# Substitutions at the interface of a minibinder and a Chloroflexota monooxygenase

The target was an antibiotic biosynthesis monooxygenase from Chloroflexota, or possibly one domain of it. The site combined β-strands, which offered backbone hydrogen bonds and aromatic side chains, with adjacent helices carrying both hydrophobic and charged residues.

Target sequence: MEVVMYIFQVHHYIKPESVEAYKSATLENALKTRLEPGVLRFEFFQDTADPTHFSLFEVYADMAARDAHLETEHFLKWKDVYLATQARKGEGHEFIAIYPEEGEWKKV

Starting minibinder, 71 residues: SEAVAADLGLTPEELAAALAREAGFPPGGLSEHEKEVVRRIHDAPSPEERRRLREELVEQLRKERESISRR

This is the structural model for those sequences.
Amino acid sequence: MEVVMYIFQVHHYIKPESVEAYKSATLENALKTRLEPGVLRFEFFQDTADPTHFSLFEVYADMAARDAHLETEHFLKWKDVYLATQARKGEGHEFIAIYPEEGEWKKV
Amino acid sequence: SEAVAADLGLTPEELAAALAREAGFPPGGLSEHEKEVVRRIHDAPSPEERRRLREELVEQLRKERESISRR
């Protein structure tokens, strides 16, 4: 079976009073997540027009790498912080790679 | 229900893994807060309370997946 990358883009909407706690926890998680061998991208952005709106761009080499990430201590600690700080449910989308095409993505 | 009946006799750890899987997470994919909820399900005083807590947790896990991982 062909190995298929898992590509995920998500938007998070954070309570105004929780923005700094969310940013700190998400930065810590991102720094550790990028060290996981199957994580090709884990990028964290804040909306310039709305400081309570954030996005993450995540690329995993395969579903096994995504599942391994979901079981890490750093992800599980982050999950509790995110769920406590969200103002409303986030919005996630999955993608396939058109350019660069699958197989041309290298871990940063 | 059949899902609640299947949960009887599981350790809290086995129940957490089963509920994680039901919601589309890997077996170790529940946070510490979510595992505490699992212990409350495991120790629920009645079948009705167990069913209510279980359904609430699984629904919560499914909703959170939309913000973490959709598949």

Every structure and every effect on binding described here came from computational prediction, and none was measured.

In the starting model, the binder's loop around positions 26–31 and the beginning of helix 3 lay against the target's helices. The end of helix 4 and the tail, positions 64–71, touched both helices and strands. Each mutant was built on and compared with the working design, meaning the best sequence up to that point. All substitutions were in the binder.

## Helix 4, the loop and the tail

I68→P came out far behind the starting design in the prediction. The isoleucine, at the end of helix 4, had rested against target F75 and K79, and the proline mutant could not be placed with confidence. Proline offers less hydrophobic reach and lacks a backbone NH, so it may have disturbed both the packing and the helix.

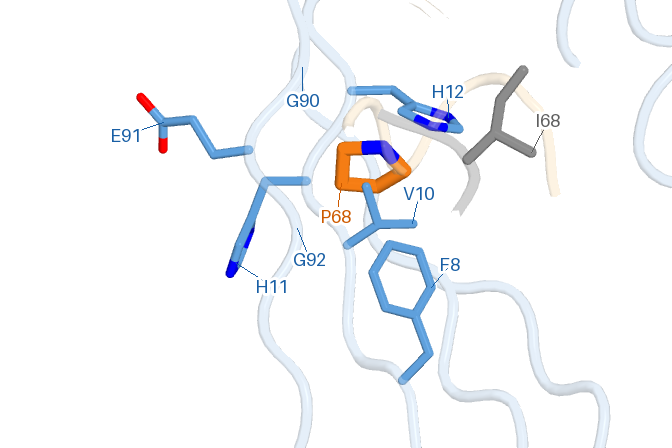
I68→P laid onto the earlier design's pose near target F8, V10, H12 and G92, with the old side chain gray, the new one orange and target residues blue. These views use one predicted model apiece and draw its polar contacts as dashes; the text counts only contacts that most of the models share.

P26→K + E32→K was also predicted to bind far worse. The loop proline had sat against target D67, L70 and E71, while E32 in helix 3 only grazed target D80. Lysines might seem to suit such acidic neighbors, but no reliable complex emerged, and the effects of the two substitutions could not be separated.

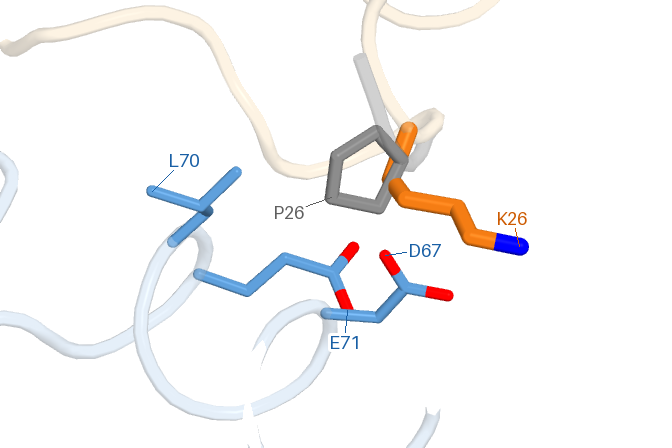
P26→K beside target D67, L70 and E71.

R70→V came out ahead in the prediction. The tail arginine had touched target F8, G92 and E94 and hydrogen-bonded to the G92 backbone. Valine kept the F8 and G92 packing and the main-chain hydrogen bond to target Y6. It gave up the other contacts, and binder R71 lost its backbone bond to target E94. A plausible reason for the gain was that valine, being β-branched, favors an extended backbone and has little flexibility to lose on binding. V70 entered the working design.

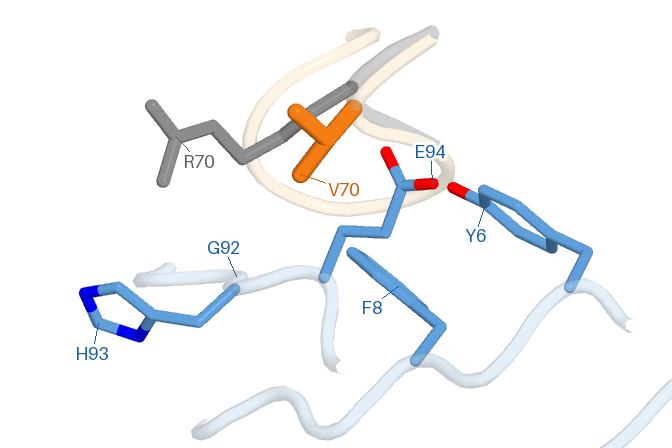
R70→V among target Y6, F8, G92, H93 and E94.

With E64→Q, predicted binding was worse. This helix 4 glutamate had formed a salt bridge with target K79 and leaned on target L83. Glutamine retained the L83 contact but reduced the bridge to a hydrogen bond, and binder V70 slipped off target G92. Losing the charge pair probably contributed, and the working design kept E64.

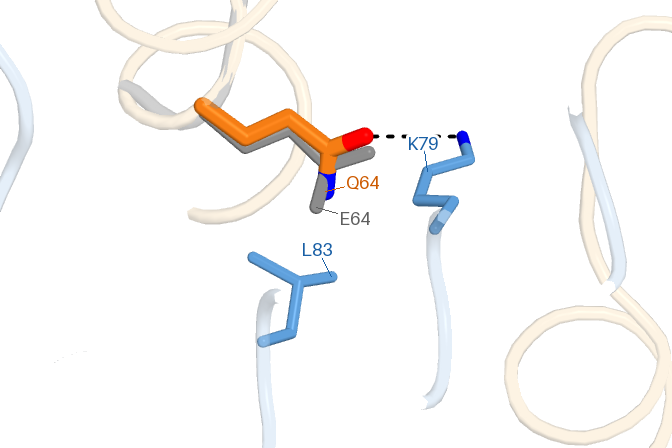
E64→Q next to target K79 and L83.

E66→W + R71→M fell far behind in the prediction. E66 in helix 4 had paired with target K89 and made a backbone-to-backbone hydrogen bond with target G92. The terminal R71 had touched target M63, bonded through its backbone to target R66 and formed a salt bridge with target E94. Neither replacement could supply a charge, which may explain why the mutant had no dependable placement.

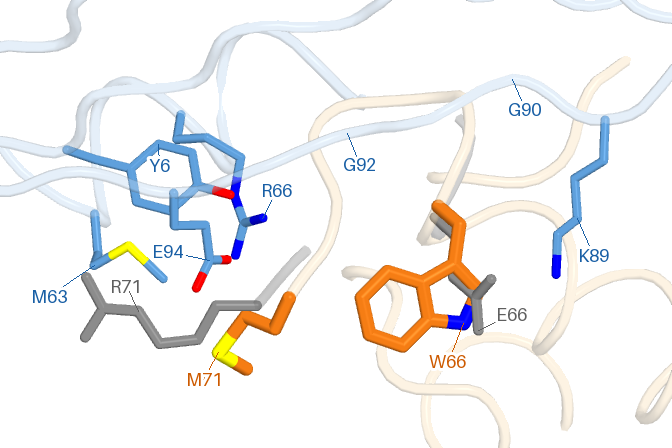
E66→W + R71→M with target M63, R66, K89, G92 and E94.

The prediction likewise put E34→T + S67→M far behind. E34 in helix 3 had formed a salt bridge with target K79. S67 in helix 4 had fitted against target Y82 and G90, hydrogen-bonding to the G90 backbone and, through its own backbone, to target H12. The new complex was too uncertain to read. The lost charge, a long methionine in a serine-sized space, or both could have been responsible.

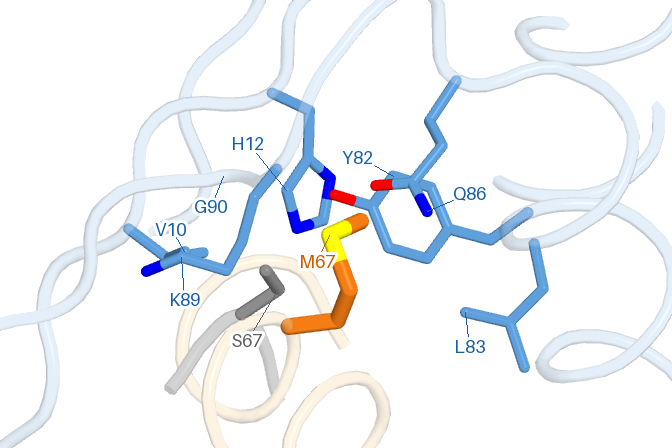
S67→M laid onto the earlier design's pose, near target H12, Y82, Q86 and G90.

## Tail positions 69 and 71, and loop position 28

S69→T came out about level in the prediction. Like serine, threonine hydrogen-bonded to target Y6 and R66 and lay against R66. The hydroxyl was preserved and the extra methyl added no evident contact, so the working design retained serine.

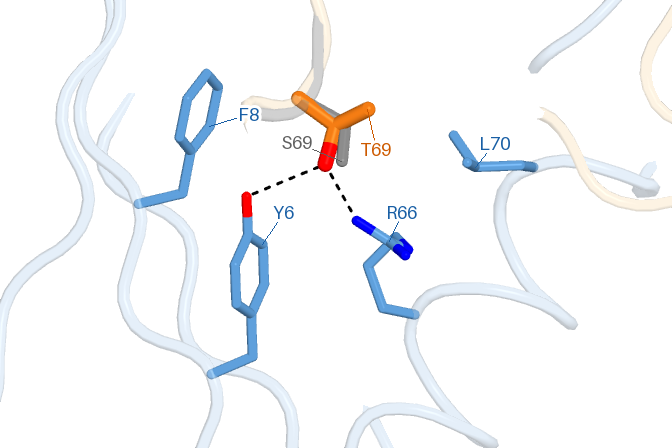
S69→T with target Y6, F8, R66 and L70.

S69→L was predicted to bind far worse. Leucine reached target L70, but it lost the hydrogen bonds to target Y6 and R66 along with the R66 packing. Together with the threonine result, this suggested that the position needed a small hydroxyl side chain, for which a new hydrophobic contact was poor compensation.

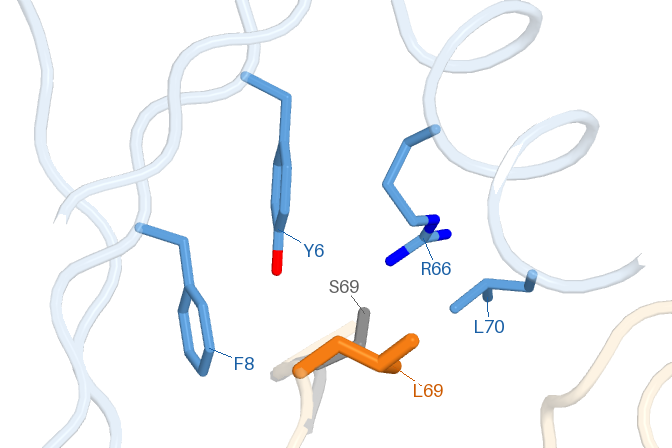
S69→L with target Y6, F8, R66 and L70.

G28→Y landed far behind in the prediction. The loop glycine had hydrogen-bonded through its backbone to target E71, and the tyrosine mutant gave no trustworthy binding geometry. Glycine allows close approaches and backbone angles that other residues resist, so either crowding or a changed loop shape was a reasonable explanation.

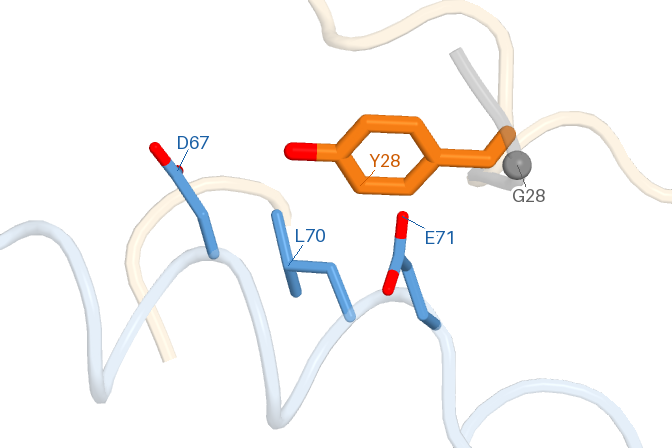
G28→Y near target D67, L70 and E71.

R71→K was predicted to bind worse. Lysine preserved the backbone bond to target R66 and still touched target E94, but the salt bridge to E94 and the contact with target M63 disappeared. Positive charge alone was apparently insufficient, perhaps because arginine's longer reach and flat guanidinium group suited the carboxylate better.

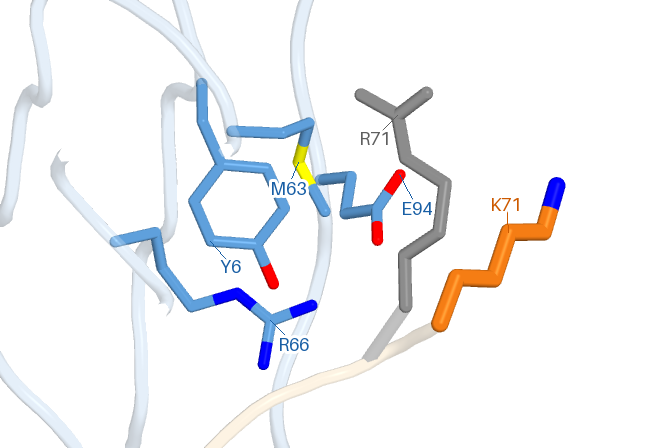
R71→K among target Y6, M63, R66 and E94.

For R71→L, the prediction was far worse than for the working design. Leucine settled against target Y6, M63 and R66, yet it made neither the E94 salt bridge nor the backbone bond to R66. The setback was larger than with lysine, which fitted the idea that polar contacts mattered more than packing at the terminus.

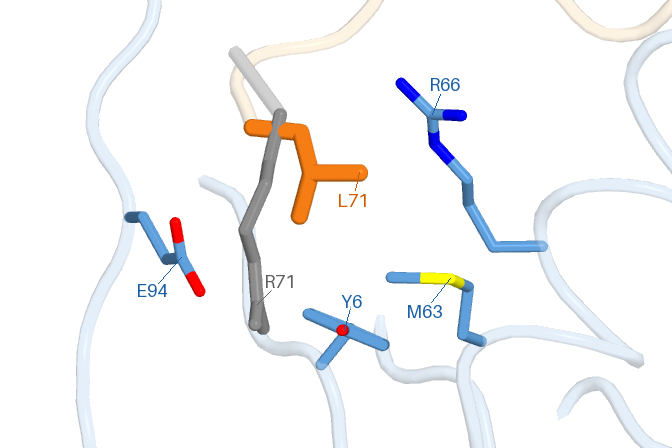
R71→L among target Y6, M63, R66 and E94.

## Along the target helix bearing F75 and K79

E64→F + R71→Y came out far behind in the prediction. Phenylalanine traded the salt bridge with target K79 for broad contact with target F75, W78, K79, Y82 and L83, and binder S31 picked up target L76. Tyrosine, however, lost the arginine's contacts and merely brushed target E94. Binder E66 also lost its backbone bond to target G92, and binder S67 its hold on target H12 and Y82. The added hydrophobic contact seemed to come with a loosened fit along the strands, although neither substitution was tested alone.

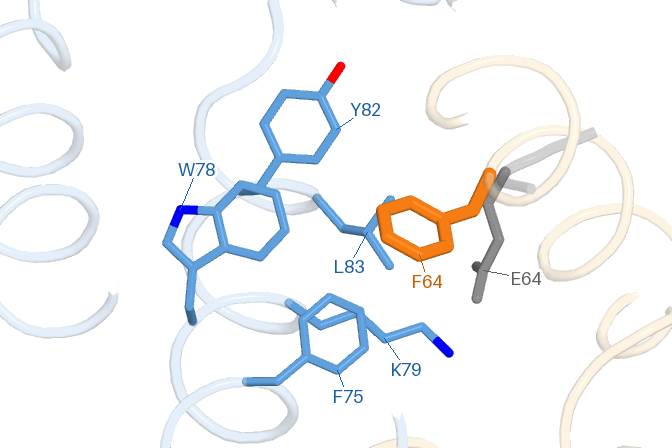
E64→F against target F75, W78, K79, Y82 and L83.

Predicted binding was far worse with I68→G. Glycine removed the side chain that had met target F75 and K79, and no convincing bound arrangement remained. It is also a poor helix former, so, as with proline, lost packing and a less stable helix end were both plausible causes.

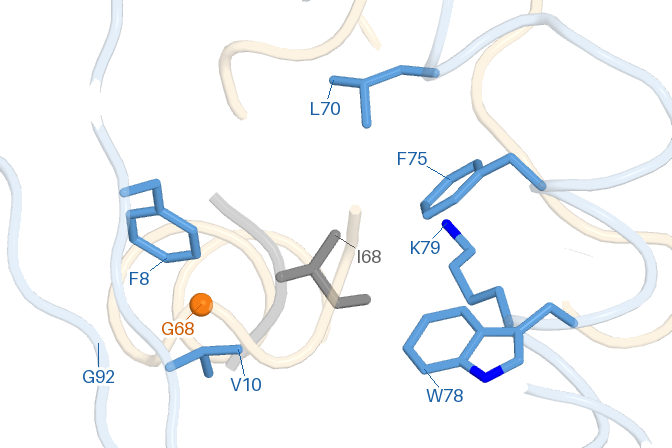
I68→G surrounded by target F8, V10, L70, F75, W78 and K79.

P26→N + I68→A trailed far behind in the prediction. Asparagine put a flexible polar residue where proline had met target D67, L70 and E71, and alanine shortened the side chain facing target F75 and K79. The mutant could not be positioned reliably. Since alanine suits helices, the result was consistent with a need for bulk at 68, but the change at 26 prevented a firm conclusion.

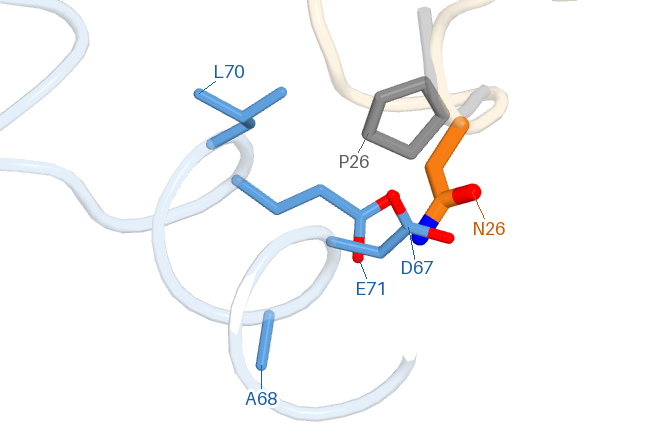
P26→N laid onto the earlier design's pose, beside target D67, A68, L70 and E71.

E34→L was predicted to bind far worse. Glutamate had both lain against target K79 and paired with its charge, whereas the leucine mutant yielded no credible complex. Leucine is similar in size, so the missing carboxylate was the likely problem, in agreement with the earlier double mutant containing T34.

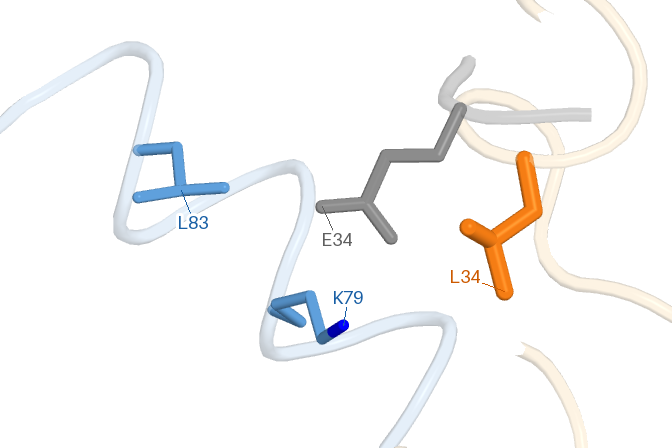
E34→L laid onto the earlier design's pose, near target K79 and L83.

## Around target K89, K79 and L70

K63→D + E64→Q came out ahead in the prediction. In helix 4, K63 had made only glancing contact with target K89, a like charge, and aspartate formed a salt bridge there. Q64 again hydrogen-bonded to target K79 in place of the salt bridge and stayed against target L83, while binder S67 lost its packing with target G90. Because E64→Q alone had fallen behind on the same background, the benefit most likely came from D63. Both substitutions joined V70 in the working design.

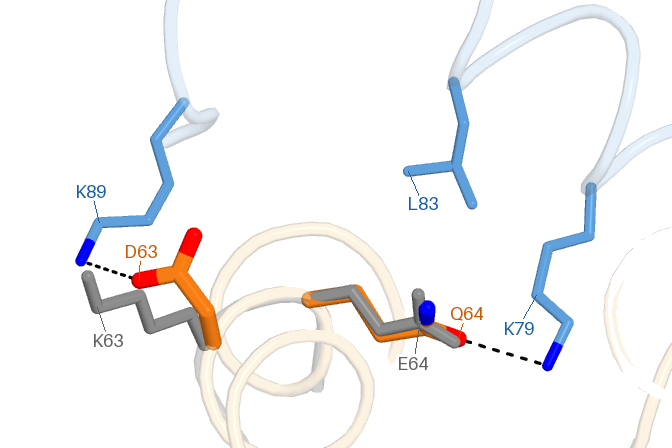
K63→D + E64→Q with target K79, L83 and K89.

The prediction placed D63→Q + R71→I far behind that new working design. Glutamine lost the salt bridge and scarcely reached target K89. Isoleucine touched only target R66, giving up the backbone bond to it, the bridge to target E94 and the packing with target Y6 and M63. Binder S69 also lost its bond to Y6. New contacts from binder S67 to target G90 and from binder I68 to target Y82 apparently could not offset these losses.

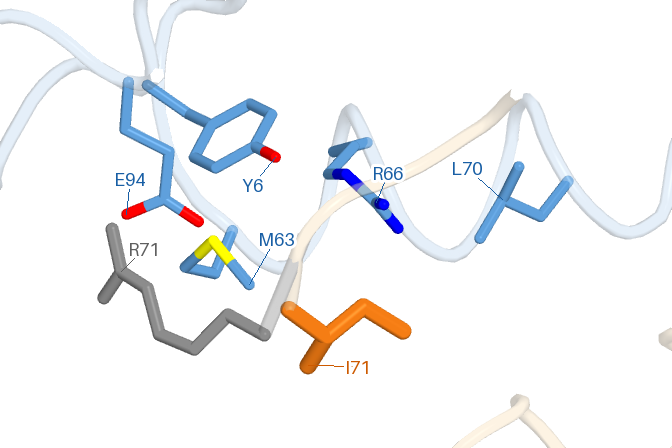
R71→I among target Y6, M63, R66, L70 and E94.

G29→Y was predicted to bind better. Glycine had offered only a backbone hydrogen bond to target K79. Tyrosine kept that bond and laid its side chain against target L70, F75 and K79, and binder F25 also came into contact with L70. In exchange, binder H33 lost its backbone bond to target D80, and binder Q64 and I68 lost their contacts with K79. Covering this hydrophobic patch presumably outweighed those losses, and Y29 was kept.

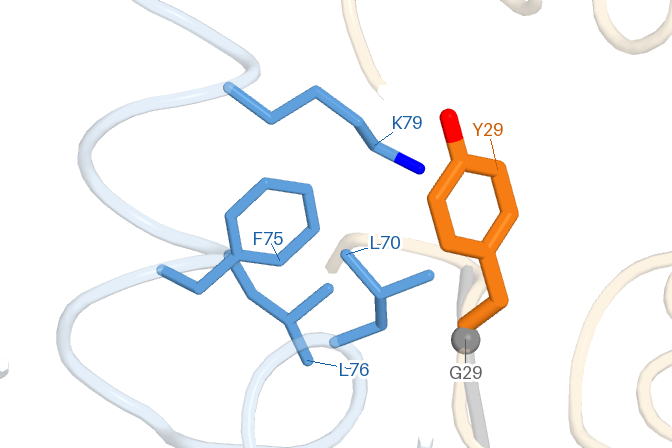
G29→Y against target L70, F75, L76 and K79.

## The interface as a whole

The best design of the series carried G29→Y + K63→D + E64→Q + R70→V. It was predicted to bind far better than the start, with a confidently modelled interface.

Final sequence: SEAVAADLGLTPEELAAALAREAGFPPGYLSEHEKEVVRRIHDAPSPEERRRLREELVEQLRDQRESISVR

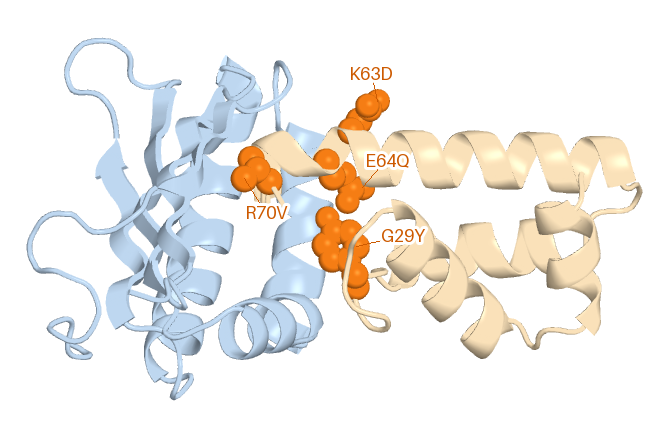
The whole final complex, with the target pale blue, the binder pale orange and the side chains that differ from the start as orange spheres.

Along the target's strands, the predictions favored a binder that preserved backbone hydrogen bonds to target Y6, H12 and G92. The preferred side chains were a small hydroxyl residue at 69, valine over arginine at 70 beside target F8, and arginine at 71 to pair with target E94. Binder E66 and S67 also carried this part of the interface, although they were changed only in double mutants.

Near the target's lysines, the predictions favored acids: glutamate at 34 for K79 and aspartate at 63 for K89, though the latter bridge was not evident in the final model. At 64, glutamate beat glutamine in the direct comparison, so Q64 was probably a passenger. Against the hydrophobic surface of target L70, F75 and W78, the favored set was P26, an aromatic side chain at 29 and isoleucine at 68.

The predictions argued against proline or glycine at 68, a bulky ring at 28, and hydrophobic replacements for the polar side chains at 34, 69 and 71. Added packing was favored at 29, where the new side chain reached nonpolar target surface while the residue kept its own hydrogen bond.